An asparagine sat on a helix of our target, offering its amide between a valine and a methionine, where polar and greasy chemistry met. That target was the IIA component of a fructose-family PTS system from Bacillales, and its partner was a helical minibinder of 90 residues.

Target sequence: MNYIIAAHGRYAQEVKNSCQMITGQTTNIAAVTFTEDMGVTDVLESYNAVYSPENETVIIVDIVGGTPCNAAQMFRAKYPEIKIVSGLSLGLIIPLSLGESLEGAIIGAQENIQFVELKANNSTVSDDGEEED

Starting binder: SLQKLLKELKKLLKKAAVVIKEMEKKYKTEKEVFNIKRVVGVYETLANIYNAVLANPENKEAQKDLEEFKVFLKEFFEELFPEDGKLIQN

Here is the predicted structure of the unmutated complex.
């Protein structure tokens, strides 16, 4: 499974860099950059440049309706079997770099957007009833 | 103007939807059905760009995508219809 990650600015490259730092495994992940001086055809050309027909390909983009997404949809007009996923994040890419299923990684990424809560609180309220944290 | 462009694109999208249904009736081989799926994907992409511009007319990124998509459409149709009016047979 090959992943192409694409986003506005340096986001996709930095997600890949962060994933490399955490997992040491990004050889199946290619990053595509979209900057202000580019158009959708430049991004489409970048997808062509990193695409390998030898493996199943998934394109993961930052947001629906942006240029990386539009270019991915244009690319899929050539290669209709390609899957396109939005919501690129480090939480999505880490499990994919480790070989987890796409569907499982999507669910996990959605669940990872949460308030961070203290699960155990061992502070004692001294005195009672009075105060603490 | 942008309003004129959006009005013309809405008409084009409606016409494309009709043409796609006609192609589905006419072309039945596995290769032809595959190429119709490609046409459907392109139609959906145009609809998404149109909807992005419609939702925010100040969206310069989507406007630029629309202009470049016109060039892509021309090349795409030339590939799929190398002889006028006839879908590529491979």
């Amino acid at each position: 499974m090959n992943y192409i990650i694409a986003a506005h600015g340096r986001y996709a490259q930095e997600v890949k860099n962060s994933c490399q730092m955490i997992t040491g495994q990004t050889t199946n992940i290619a990053a595509v950059t979209f900057t202000e001086d580019m158009g959708v055809t430049d991004v489409l050309e970048s997808y062509n440049a990193v695409y390998s027909p030898e493996n199943e390909t998934v394109i993961i983009v930052d947001i629906v309706g942006g240029t990386p997404c539009n270019a991915a949809q244009m690319f899929r007009a050539k290669y209709p079997e390609i899957k396109i996923v939005s919501g690129l994040s480090l939480g999505l890419i880490i499990p994919l770099s480790l070989g987890e299923s796409l569907e499982g990684a999507i669910i996990g990424a959605q669940e990872n957007i949460q308030f961070v809560e203290l699960k155990a609180n061992n502070s004692t309220v001294s005195d009672d009833g009075e105060e603490e944290d | 103007s942008l309003q004129k462009l959006l009005k013309e694109l809405k008409k084009l999208l409606k016409k494309a939807a009709v043409v796609i249904k006609e192609m589905e009736k006419k072309y039945k081989t596995e290769k032809e059905v595959f190429n119709i799926k490609r046409v459907v994907g392109v139609y959906e992409t145009l609809a998404n760009i149109y909807n992005a511009v419609l939702a925010n007319p100040e969206n310069k990124e989507a406007q630029k995508d629309l202009e470049e998509f016109k060039v892509f459409l021309k090349e795409f149709f030339e590939e799929l219809f190398p002889e006028d009016g006839k879908l590529i047979q491979n």

Every structure and binding effect I describe was computed rather than measured, and however plausible, remains a prediction.

The asparagine was Asn70, and the binder's second and third helices lay across the surface around it. Each mutant was made from, and compared with, the best design so far, which I will call the incumbent.

## D65E

Asp65, on the binder's third helix, rested against target Val40 and Thr67 and hydrogen-bonded to Thr67 and Asn70. After D65E, the binder showed a large loss in predicted affinity relative to the incumbent. No reliable bound arrangement emerged. Since the charge was unchanged, I suspect that the extra methylene carried the carboxylate past its partners.

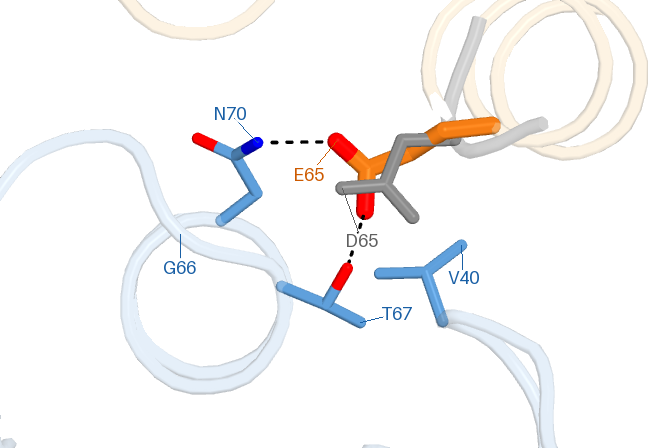
D65E is shown with the old side chain in gray, the new one in orange, and target Val40, Thr67 and Asn70 in blue. These views use one predicted model apiece and draw its polar contacts as dashes; the text follows the consensus of the predictions, so the two can differ.

## E61Y

A turn away, binder Glu61 touched the target's Phe34 and hydrogen-bonded to its His8 and Thr67. In the E61Y mutant, the modelled association was weaker than in the incumbent. Tyrosine still met target Phe34 but made none of those hydrogen bonds, and the aromatic contact apparently did not make up for them.

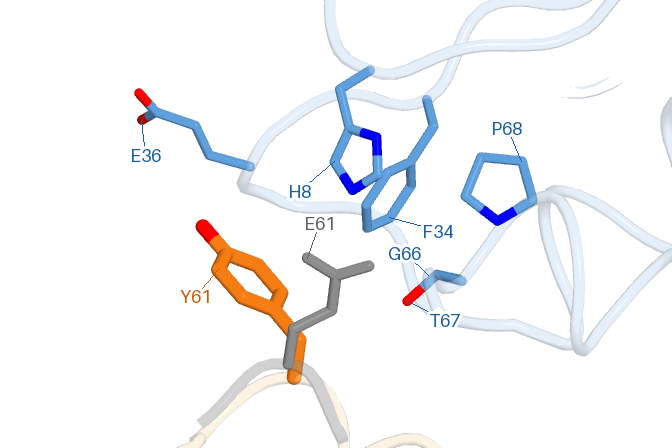
E61Y appears near target His8, Phe34, Glu36 and Thr67.

## N48K

On the binder's second helix, Asn48 only grazed target Gln73. With N48K, the design was predicted to rank alongside the incumbent. Lysine brushed the same glutamine just as lightly, which suggested a peripheral position with room for a charge. The mutation was not kept.

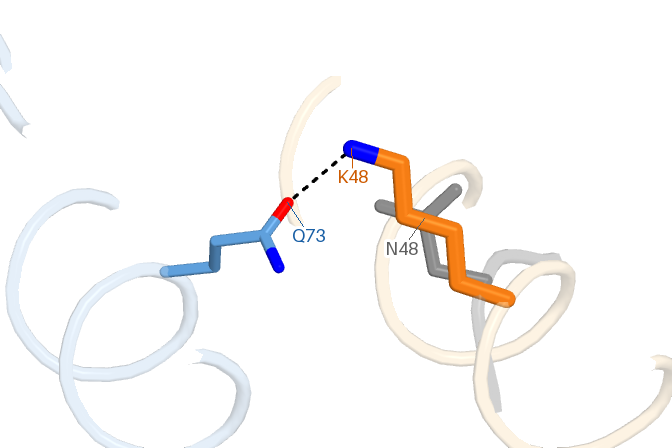
N48K is drawn beside target Gln73.

## E68Q

Glu68, on the binder's third helix, lay against target Gly39 and Val40, hydrogen-bonding to the backbone of Val40 and Thr41 and to the Thr41 side chain. After E68Q, computed affinity was about level with the incumbent's. Glutamine preserved those bonds and also leaned on Thr41. An amide can accept hydrogen bonds too, so shape and polarity probably mattered more than charge. Glu68 stayed.

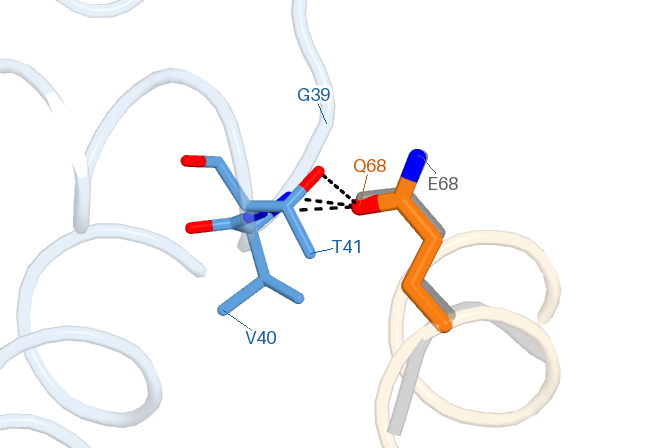
E68Q is shown with target Gly39, Val40 and Thr41.

## E61K

This mutation reversed the charge of binder Glu61, the partner of target His8, Phe34 and Thr67. In the E61K mutant, predicted binding was weaker than in the incumbent. Lysine kept the Phe34 contact and reached the backbone of target Glu36, but let go of His8 and Thr67. Elsewhere, binder Phe72 gained a contact with target Ala77, while binder Lys64 lost its bond to target Met38. The new interactions seemingly did not repay the old.

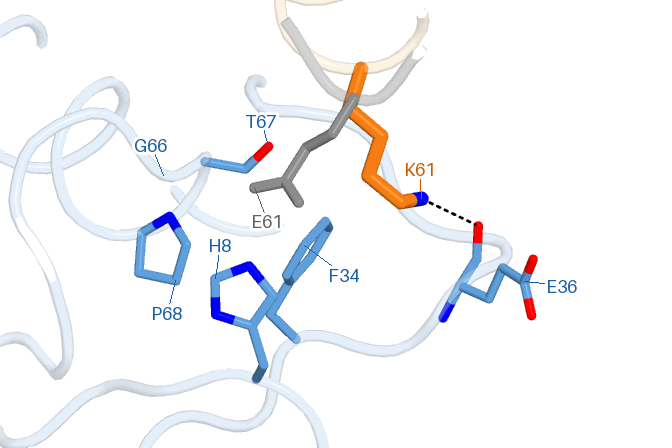
E61K appears among target His8, Phe34, Glu36 and Thr67.

## R38P

At the other end of the site, Arg38 on the binder's second helix touched target Ala77 and Pro80 and hydrogen-bonded to the Ala77 backbone. With R38P, the design was expected to rank below the incumbent. Proline scarcely reached either residue, and the contacts of binder Phe34 with target Pro80 and binder Asp65 with target Val40 also disappeared. Proline cannot donate that hydrogen bond, and it may have distorted the helix as well.

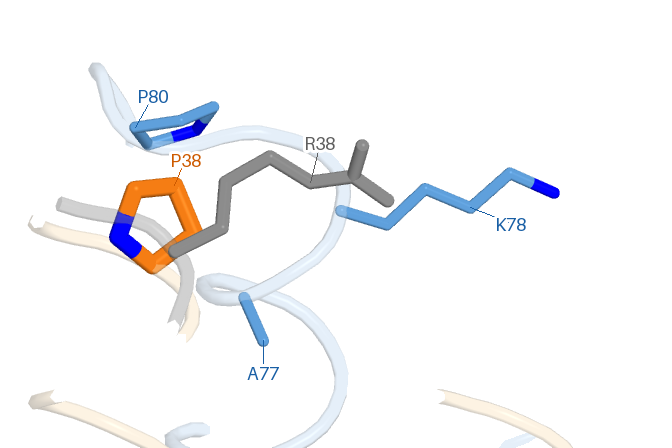
R38P is drawn with target Ala77, Lys78 and Pro80.

## I49K

Ile49, further along the same binder helix, sat against target Asn70. After I49K, predicted affinity fell far below the incumbent's. The mutant could not be placed on the target with confidence, so I can only infer that a long, charged side chain fitted poorly where a compact hydrophobic one had been.

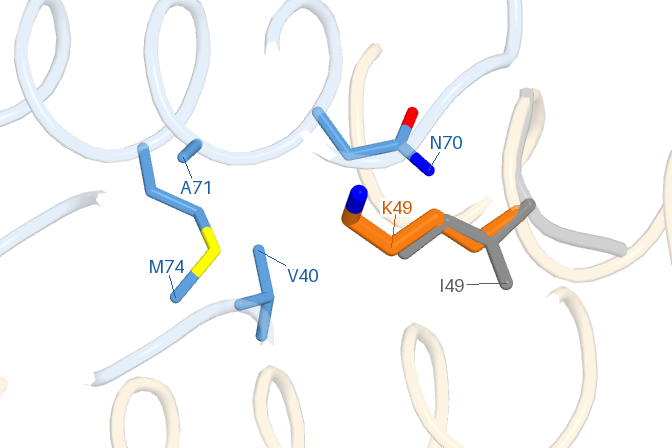
I49K is overlaid on the earlier design's pose, near target Val40, Asn70, Ala71 and Met74.

## K64Y

From the binder's third helix, Lys64 donated a hydrogen bond to the backbone of target Met38. In the K64Y mutant, the computed hold on the target was weaker than the incumbent's. Tyrosine lay against target Gly39 without that bond, and binder Asp65 lost touch with target Val40. A flexible donor may have suited this loop better than a stiff ring.

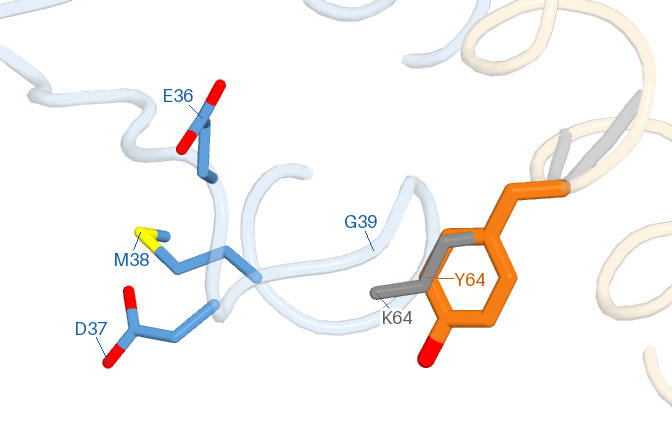
K64Y is shown beside target Glu36, Asp37, Met38 and Gly39.

## F69D/F72H

Two rings on the binder's third helix changed together: Phe69, which touched target Met74, and Phe72, which touched target Leu44 and Met74. With F69D/F72H, the design ranked far below the incumbent in predicted binding, and no dependable complex emerged. Burying polar groups against this greasy patch was probably costly, though I cannot divide the blame between the mutations.

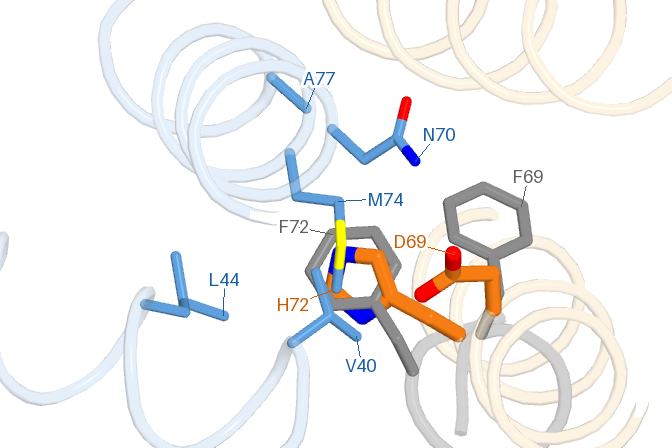
F69D/F72H is overlaid on the earlier design's pose, with target Val40, Leu44, Asn70, Met74 and Ala77.

## V18K

Val18 belonged to the binder's first helix and made no lasting contact with the target. After V18K, predicted affinity was on a par with the incumbent's. Lysine did not engage the target either, which presumably explained the indifference, and valine was retained.

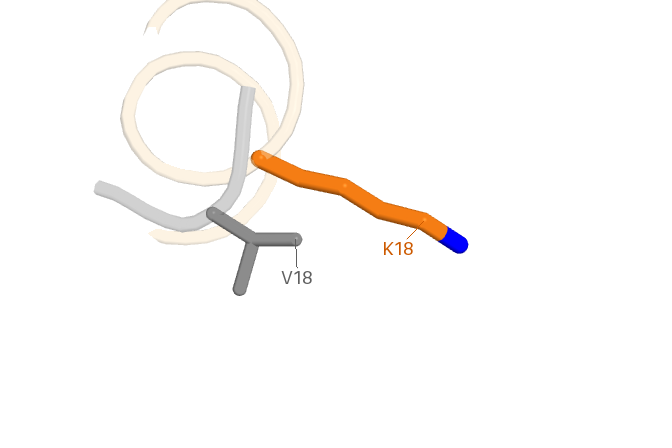
V18K is shown with no target residue near enough to draw.

## L9V

Leu9, also on the binder's first helix, likewise had no steady partner on the target. In the L9V mutant, modelled binding was stronger, and this design became the incumbent. Valine stayed clear of the target too, so the contacts did not explain the gain. A change in the binder's internal packing is only a guess.

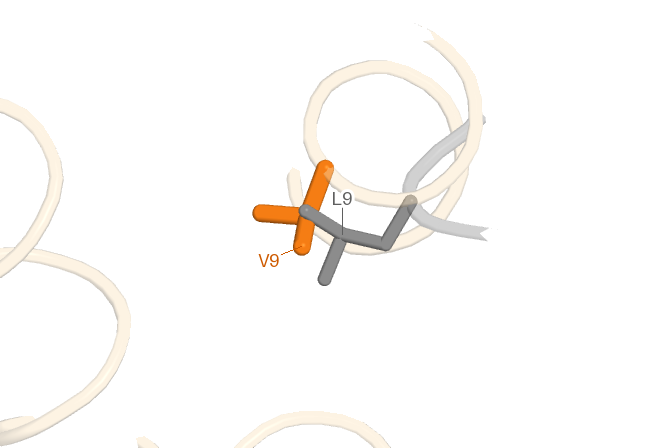
L9V appears with no target residue close by.

## F34S/E61H

The binder's own Phe34, on its second helix, touched target Pro80, while its Glu61 engaged target His8, Phe34 and Thr67. With F34S/E61H, the design was predicted to rank above the incumbent, and both mutations were carried forward with L9V.

Ser34 had no persistent target contact. His61 settled against target Phe34 and Glu36 without glutamate's hydrogen bonds. Binder Phe69 gained a contact with target Val40, and binder Lys64 lost its bond to target Met38. So the Glu61 bonds were dispensable, at least in this combination. Perhaps the compact histidine fitted the loop better than tyrosine or lysine had, or perhaps serine let the binder reseat itself. Neither mutation was tested alone.

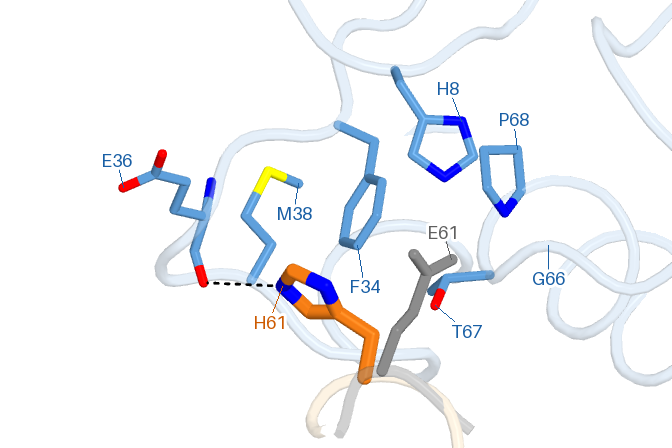
E61H is drawn with target His8, Phe34, Glu36, Met38 and Thr67.

## F69Y

Binder Phe69 now nestled among target Val40, Asn70 and Met74. After F69Y, the binder showed a gain in computed affinity and took over as the incumbent. Tyrosine preserved those contacts and added hydrogen bonds to the backbone of Asn70 and Met74. Bonds also appeared from binder Thr45 to target Gln73 and from binder Lys64 to the backbone of target Asp37. The hydroxyl plausibly anchored a ring that already fitted.

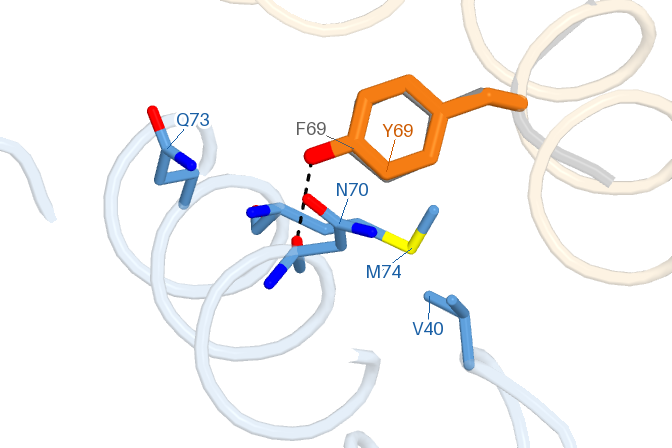
F69Y is shown among target Val40, Asn70, Gln73 and Met74.

## V42I/I49H

On the binder's second helix, Val42 skimmed target Ala77 and Ile49 rested on target Asn70. In the V42I/I49H mutant, predicted binding was far weaker than in the incumbent, with no trustworthy bound structure. The echo of I49K made me suspect the polar replacement at 49, but the extra bulk at 42 could have contributed.

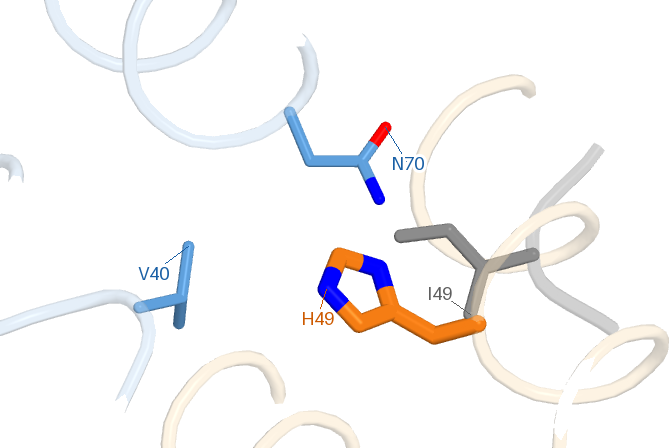
I49H appears beside target Val40 and Asn70.

## L54K/Y69F

Leu54, on the binder's second helix, had no regular target contact, whereas binder Tyr69 touched target Val40 and bonded to the backbone of Asn70 and Met74. With L54K/Y69F, the design was expected to rank below the incumbent. Phenylalanine kept the ring contacts but lost the hydrogen bonds, and the bond from binder Thr45 to target Gln73 went too. This mirrored F69Y, so the missing hydroxyl was the likely cause, while the effect of L54K remained unknown.

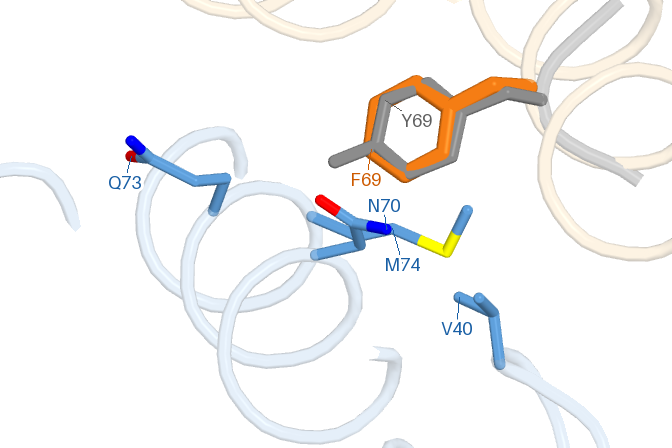
Y69F is drawn with target Val40, Asn70, Gln73 and Met74.

## Y69F/F76Q

Here binder Tyr69, bonded to target Asn70 and Met74, changed along with Phe76, which met target Ala77 from further down the third helix. After Y69F/F76Q, the binder showed a large loss in predicted affinity relative to the incumbent.

Phe69 again kept only the ring contacts, and Gln76 hardly reached Ala77. Binder His61 gained a bond to the backbone of target Glu36, but binder Thr45 and Lys64 lost their hydrogen bonds, and binder Glu68 left target Gly39. The drop was steeper than with L54K/Y69F, hinting that Phe76 mattered, although it was never changed alone.

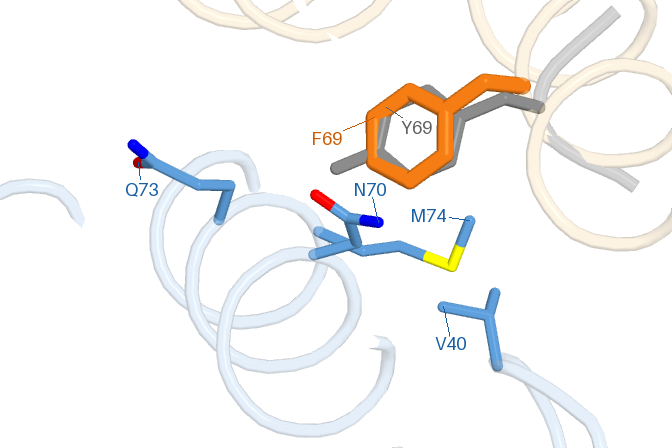
Y69F is shown near target Val40, Asn70, Gln73 and Met74.

## D65Y

Binder Asp65 still touched target Val40 and hydrogen-bonded to target Thr67 and Asn70. In the D65Y mutant, the modelled association was far weaker than in the incumbent, and no convincing placement was found. Taken with D65E, this suggested a tight polar niche with little room for a larger side chain.

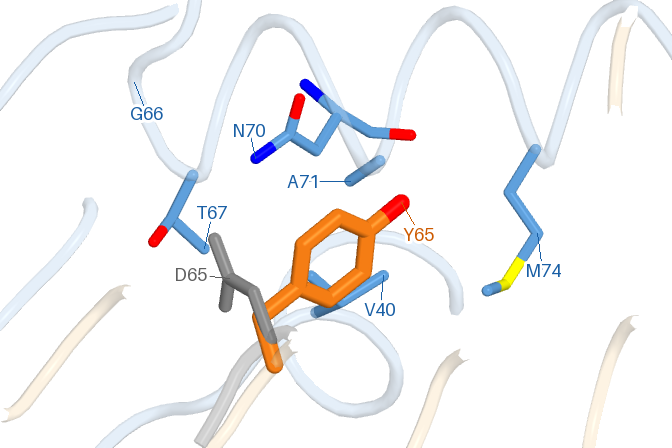
D65Y is overlaid on the earlier design's pose, among target Val40, Thr67, Asn70 and Met74.

## The best design

The best design of the series was L9V/F34S/E61H/F69Y. It ranked far above the start in predicted binding, and its interface was modelled with confidence.

Final binder: SLQKLLKEVKKLLKKAAVVIKEMEKKYKTEKEVSNIKRVVGVYETLANIYNAVLANPENKHAQKDLEEYKVFLKEFFEELFPEDGKLIQN

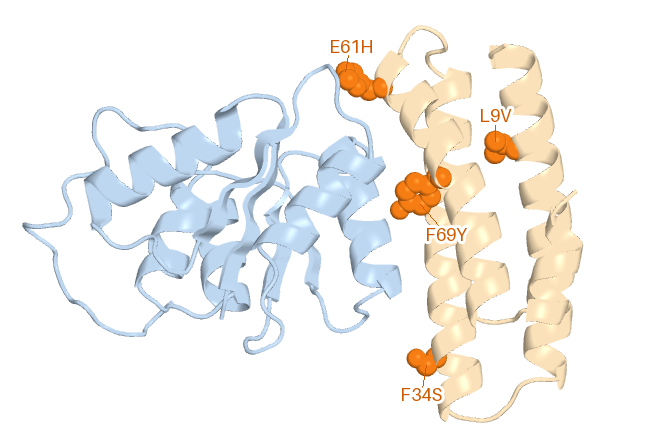
The whole final complex is shown with the target in pale blue, the binder in pale orange, and the side chains that differ from the start as orange spheres.

So what did this target want? At the centre, the predictions favored three binder residues around target Asn70: a short, hydrogen-bonding Asp65, a hydrophobic Ile49, and Tyr69, with its ring against target Val40 and Met74 and its hydroxyl available to the backbone. Beside them, binder Phe72 and Phe76 covered the surface around target Met74 and Ala77, though the case for each came from paired mutations.

Toward the edges, they favored side chains able to hydrogen-bond to the target's backbone: arginine at binder position 38, lysine at 64, and glutamate or glutamine at 68. Histidine at 61 was favored in company with serine at 34, as was valine at 9, away from the interface.

The predictions argued against enlarging Asp65, putting charged or strongly polar residues into the hydrophobic contacts, and removing the Tyr69 hydroxyl. They also disfavored proline at 38, tyrosine at 64, and tyrosine or lysine at 61.